Engineer: The target is a response regulatory domain-containing protein from Piscirickettsiaceae.

Target sequence: MKDCATQENINVFAVDDSEVICSLLKITLEKSGLHLTLSRNLGDAKQIVQSTQFDLIIVDYMLSIEDNGLQLVEFLKETINAATPVLMLSAEIDEPIKQRAKQLGVKAWMKKPFSPDSITELSQRLLANQNIKRPTKPN

Starting minibinder sequence: DDDEELFRLFEERFSEYADEYRKYLKGISKEELVALLKKIRKAFGLSNESFIDRFSDDPELLIELIKALRQ

Analyst: All structures and binding outcomes discussed here are computed predictions, not measurements.

Engineer: Binder R54, in helix 4, rests against target P113 and hydrogen bonds to the backbone of P113 and F114. Does R54Y help or hurt?

Analyst: It helps predicted binding, so this design becomes the template for further mutations. The tyrosine keeps the hydrogen bond to target F114 and packs against F114 and S115 instead of P113. An aromatic ring probably suits this loop because it offers a broad packing surface while its hydroxyl can still reach the backbone.

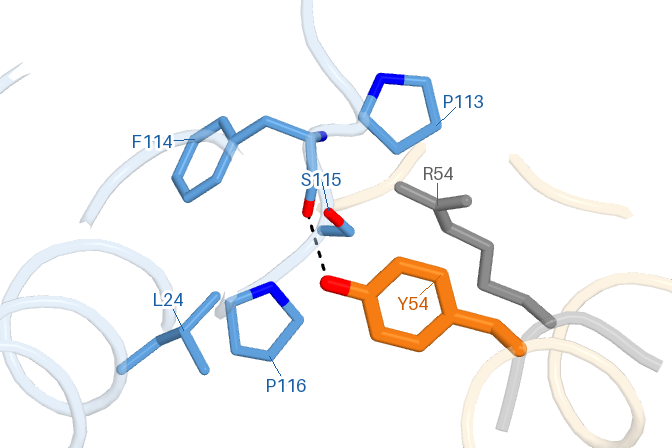
R54Y beside target P113, F114, S115 and P116, with the old side chain in gray, the new one in orange and target residues in blue. Throughout, dashed lines are the polar contacts of just the one model drawn; a bond that most other predictions lack is treated as absent in the text.

Engineer: Binder F44, in helix 3, sits against target I21, L24 and P113. Does F44L improve binding?

Analyst: Yes, it is predicted to, and F44L joins the template. Leucine only grazes those same target residues, so the contacts don't explain the gain. Possibly a smaller hydrophobic side chain lets the surrounding interface settle more comfortably.

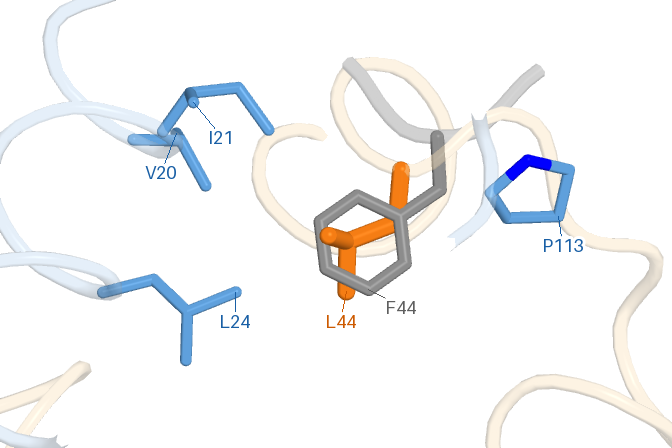
F44L with target V20, I21, L24 and P113.

Engineer: Binder A43, in helix 3, touches target V20. In helix 5, binder L65 lies against target S23, L24 and I27, and binder L69 against target E19 and V20. Should I prioritize a design with A43V, L65Y and L69F?

Analyst: No, deprioritize it; predicted binding falls sharply. The binder can't be placed reliably on the target, so its new contacts are unknown. All three side chains grow, which may crowd the target helix, but no single mutation can be blamed.

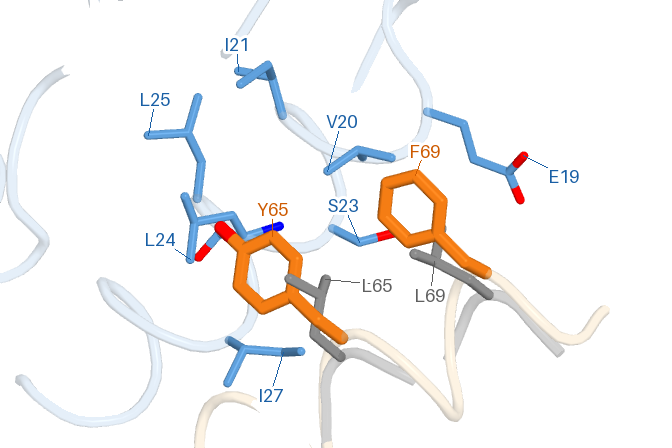
L65Y and L69F laid onto the earlier design's pose, near target E19, V20, S23, L24 and I27.

Engineer: Take binder A43 alone, next to target V20. Assuming the A43R variant were built, would it beat the template?

Analyst: Probably not; it is expected to fall short. Arginine still touches target V20, but binder L65 loses contact with target L24. That suggests a long side chain here shifts the binder and loosens packing elsewhere.

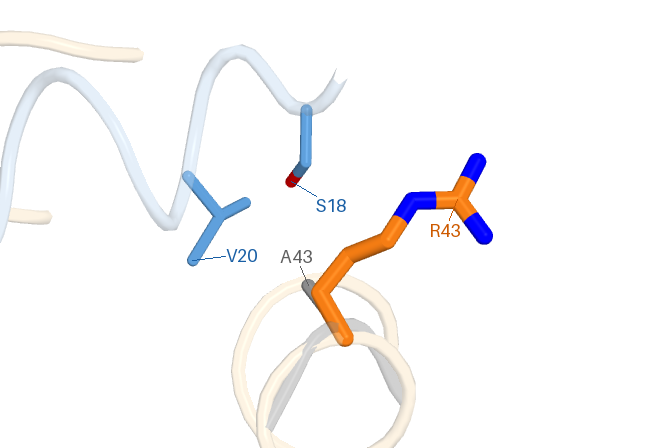
A43R with target S18 and V20.

Engineer: Binder L61, in helix 5, nestles against target L24, I27 and P116. Does L61F hurt binding?

Analyst: Yes, it hurts modelled binding. Phenylalanine reaches the same target residues, so no lost contact accounts for the drop. This hydrophobic patch may simply fit leucine better than a larger, flat ring.

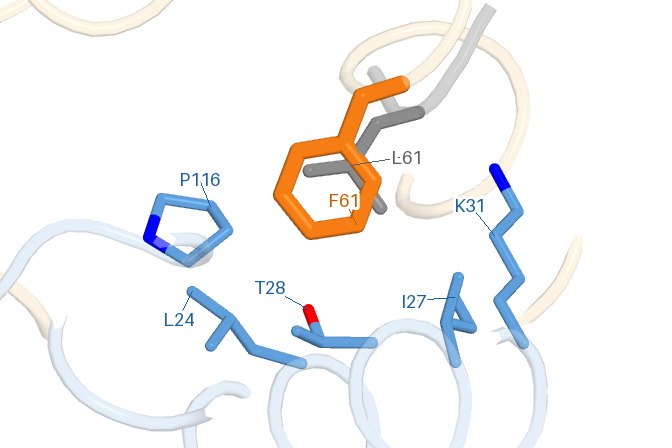
L61F among target L24, I27, T28, K31 and P116.

Engineer: Binder Y21 in helix 2 and L33 in helix 3 make no lasting target contact, while binder A43 meets target V20. Does combining Y21N, L33I and A43G help or hurt?

Analyst: It helps in the prediction, and all three enter the template. Binder N21 and I33 stay off the interface, and G43 lightly brushes target S18, V20 and I21. Binder L44 now packs against target V20, while binder I40 eases away from it. Removing the methyl group may let helix 3 sit differently, which fits the setbacks with larger residues at 43, but A43G's own share isn't isolated.

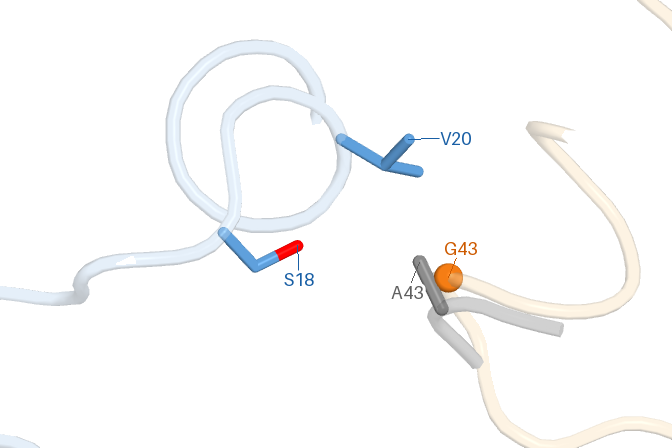
A43G with target S18 and V20.

Engineer: Binder F10 and E11 in helix 1, and S47 in a loop, have no stable contact with the target. Do F10Y, E11L and S47N together improve binding?

Analyst: No, the prediction is roughly neutral, so the template stays. The replacements don't engage the target either, which is probably why they matter little.

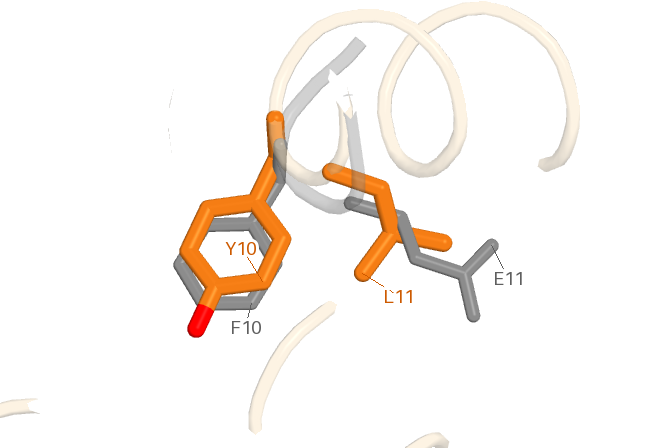
F10Y and E11L, with no target residue close enough to draw.

Engineer: Binder S15 in helix 1 and L25 in helix 2 are off the interface, and binder loop residue D57 lies near the similarly charged target D117. Should I prioritize S15G, L25I and D57G together?

Analyst: No particular reason to; computed binding is about the same. None of the new residues holds a target contact. Removing the like-charge pairing brings no net gain, so the repulsion may be weak, or the other mutations may offset its relief.

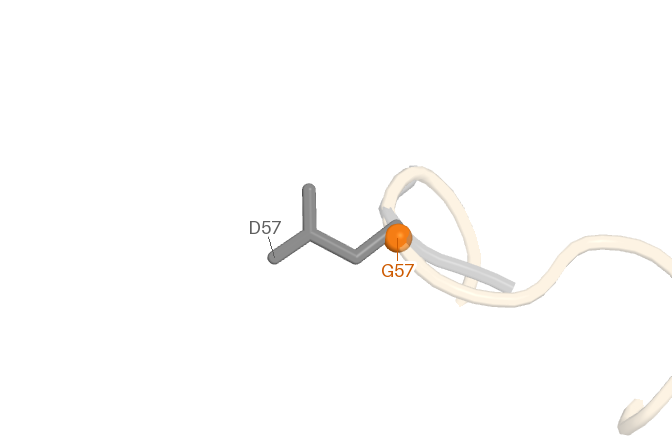
D57G, with no target residue near enough to show.

Engineer: Binder E11 and S15 in helix 1, and Q71 at the chain's end, lack steady partners on the target. If a design with E11L, S15G and Q71N were built, would it beat the template?

Analyst: Probably not; they are predicted to be even. These positions remain out of steady contact, so the target likely meets much the same surface.

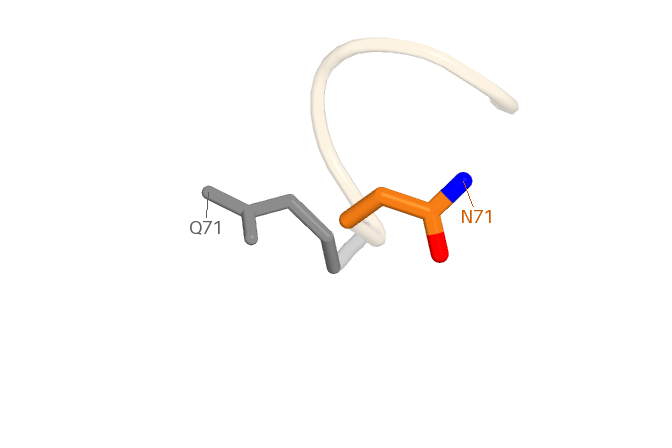
Q71N, with no target residue within drawing range.

Engineer: In the binder's loops, G45 skims target P113 and D58 forms a salt bridge with target K31. Binder L65 covers target S23, L24 and I27. Do G45A, D58L and L65I together hurt binding?

Analyst: Yes, they are predicted to hurt. Binder A45 still skims target P113, binder L58 trades the salt bridge for packing against target P116, and binder I65 keeps target L24 and I27 but loses S23. The missing charge pair or isoleucine's different branching could be responsible; this design doesn't separate them.

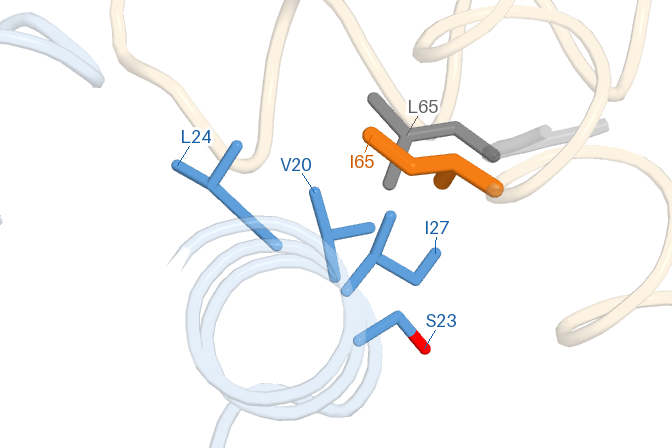
L65I with target V20, S23, L24 and I27.

Engineer: Now consider only binder L65, set against target S23, L24 and I27. Does L65E help or hurt?

Analyst: It hurts predicted binding badly. Glutamate touches target S23 and L24 and hydrogen bonds to S23 and the L24 backbone, but loses I27. Those bonds probably can't repay the cost of taking a charged group out of water and placing it on a largely hydrophobic patch.

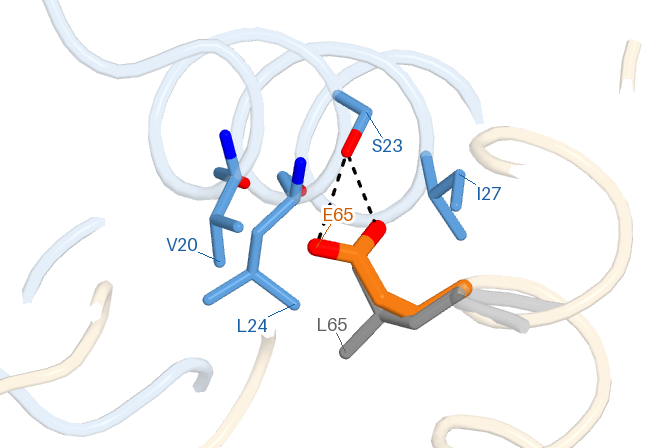
L65E with target V20, S23, L24 and I27.

Engineer: The binder's terminal Q71 has no regular contact with the target. Does Q71N alone improve binding?

Analyst: No, it's expected to be roughly neutral. Asparagine finds no partner either, and shortening a free polar side chain likely changes little.

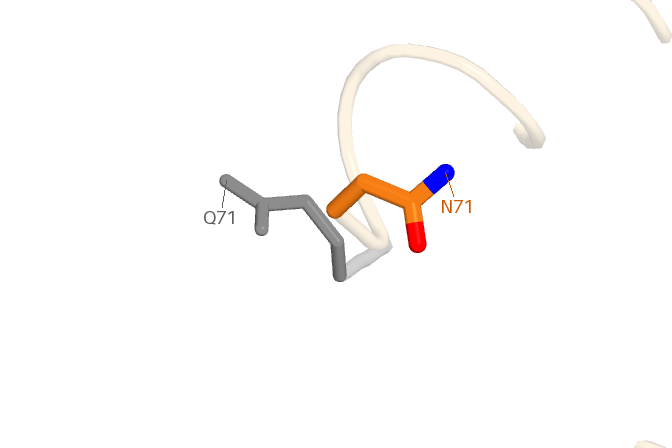
Q71N on its own, with no target residue close enough to draw.

Engineer: Binder F7, in helix 1, doesn't consistently touch the target. Should I prioritize F7Y when choosing which binders to make?

Analyst: No particular reason to; predicted binding is essentially unchanged. Tyrosine also stays off the interface, so its added hydroxyl apparently has nothing on the target to bond with.

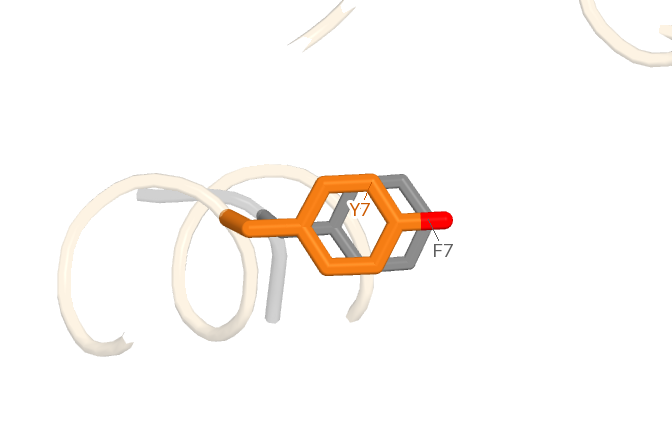
F7Y, with no target residue near enough to show.

Engineer: Binder I40, in helix 3, grazes target V20. Binder Y54 bonds to the target F114 backbone and now rests on S115 and P116. Binder E64, in helix 5, touches target I27 and forms a salt bridge with K31. Would a design built with I40V, Y54Q and E64D beat the template?

Analyst: Probably not; modelled binding falls short. The replacements keep all those interactions, so the contacts offer no clear explanation. Each side chain is smaller and may pack less fully, though the loss can't be assigned to any one.

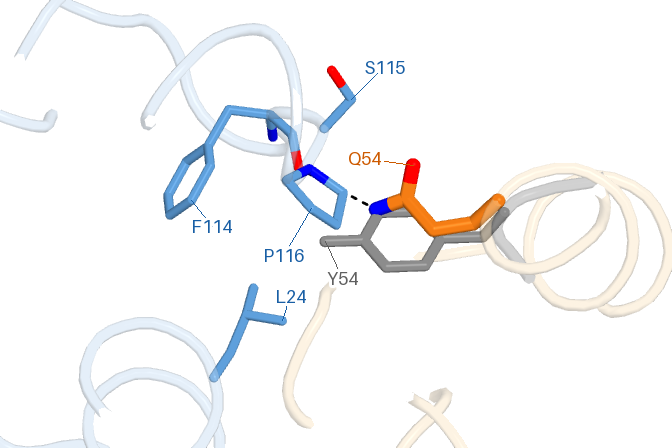
Y54Q with target L24, F114, S115 and P116.

Engineer: Binder loop residue L46 leans on target P113, binder E64 meets target I27 and K31, and binder L65 meets target S23, L24 and I27. Do L46Y, E64N and L65F together hurt binding?

Analyst: Yes, the predicted loss is large. Binder Y46 adds a hydrogen bond to the target F114 backbone, while binder Y54 loses its own. Binder N64 gives up the salt bridge, binder F65 extends to target V20, and binder L61 loses target L24. The larger rings may displace neighbours that already fit well, but the individual effects aren't separable.

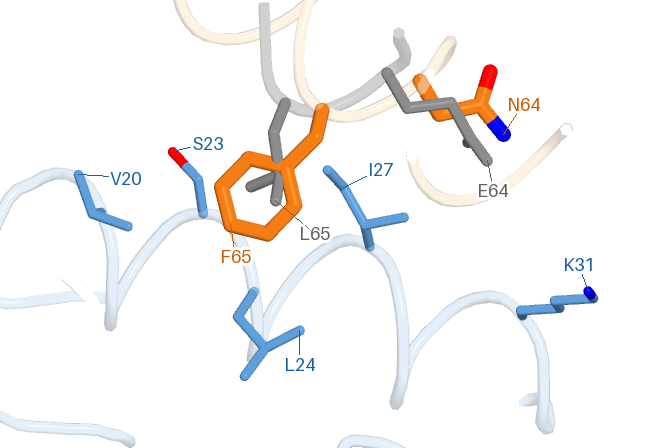
L65F and E64N with target V20, S23, L24, I27 and K31.

Engineer: E64R reverses the charge of the binder residue that touches target I27 and pairs with target K31. Does it help or hurt?

Analyst: Neither, according to the prediction. Arginine keeps the packing against target I27 and loses the salt bridge. That bridge seems dispensable, perhaps because binder D58 also pairs with target K31 in the template.

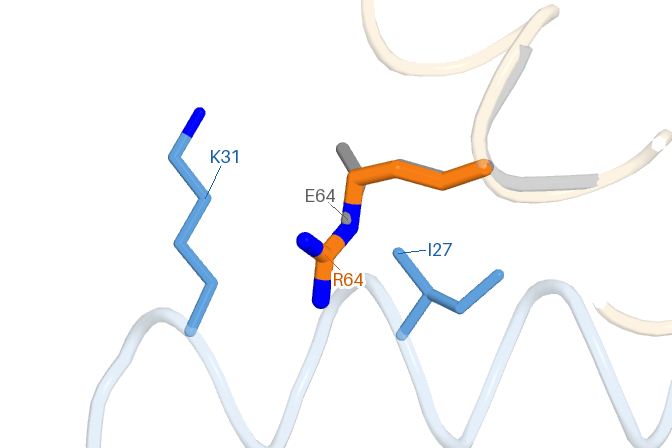
E64R with target I27 and K31.

Engineer: Binder K39, in helix 3, forms a salt bridge with target E19 and touches target V20. Does K39H improve binding?

Analyst: No, the computed effect is roughly neutral. Histidine hydrogen bonds to target E19 and packs against E19 and V20, which plausibly makes up for the lost charge pair.

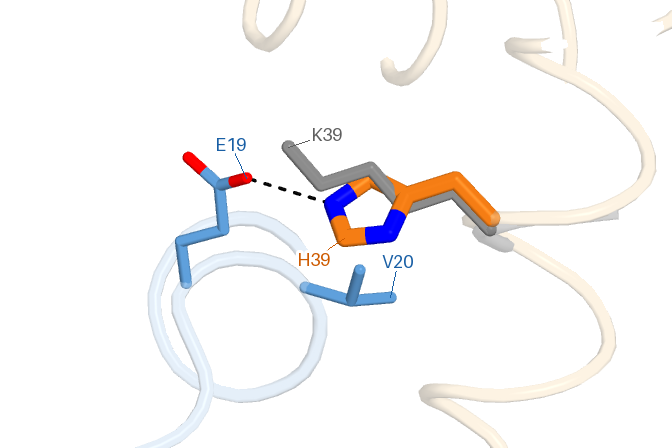
K39H with target E19 and V20.

Engineer: Binder loop residue G45 only just reaches target P113. Should I prioritize G45I?

Analyst: No particular reason to; expected binding stays about level. Isoleucine lies against target K112 instead. This edge of the interface seems to have room for bulk without rewarding it.

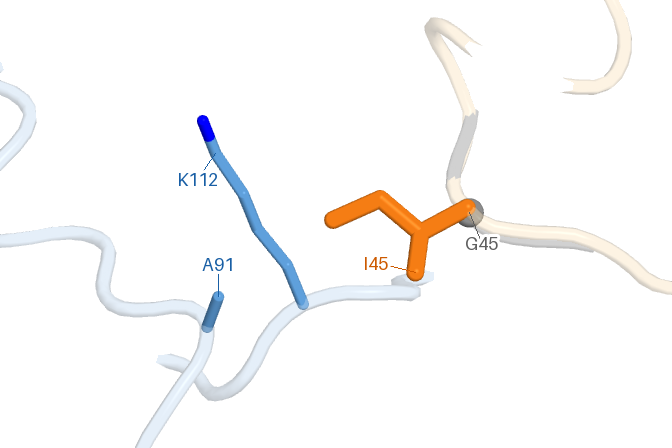
G45I with target A91 and K112.

Engineer: Which design comes out best overall?

Analyst: The template carrying Y21N, L33I, A43G, F44L and R54Y. It is predicted to bind far better than the starting design, and its interface is modelled with confidence.

Final sequence: DDDEELFRLFEERFSEYADENRKYLKGISKEEIVALLKKIRKGLGLSNESFIDYFSDDPELLIELIKALRQ

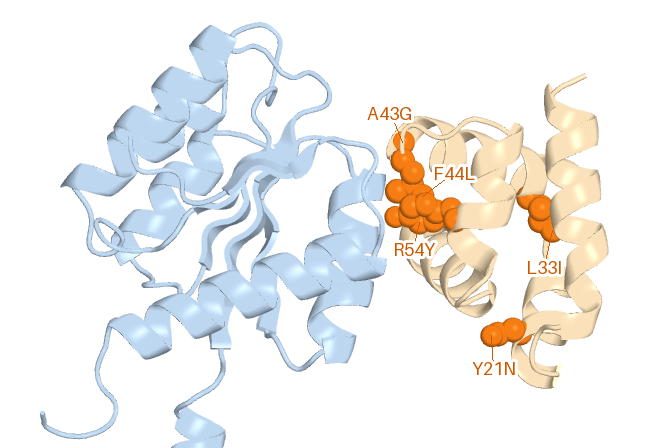
The whole final complex, with the target in pale blue, the binder in pale orange and side chains that differ from the start as orange spheres.

Engineer: What does this target want from a binder?

Analyst: The predictions favor medium-sized hydrophobic side chains against target V20, L24 and I27, supplied by binder L44, L61, L65 and L69. Leucine beats phenylalanine at binder positions 44 and 61. Every design replacing L65 fares worse, although only glutamate appears alone. Binder position 43 seems best kept small, with the caution that glycine's gain comes alongside other mutations.

Along the target stretch from P113 to P116, the favored design has binder L46 against target P113, and binder Y54 combining packing with a hydrogen bond to the target F114 backbone. The charged contacts look more adaptable: binder K39 pairs with target E19 but tolerates histidine, and binder E64, which shares target K31 with binder D58, tolerates arginine.

The predictions argue against a negative charge at binder position 65, arginine at 43, and aromatic rings in place of the central leucines. Designs that change only positions away from the interface bring no expected gain, and an added hydrogen bond is unlikely to pay if it disturbs the hydrophobic fit.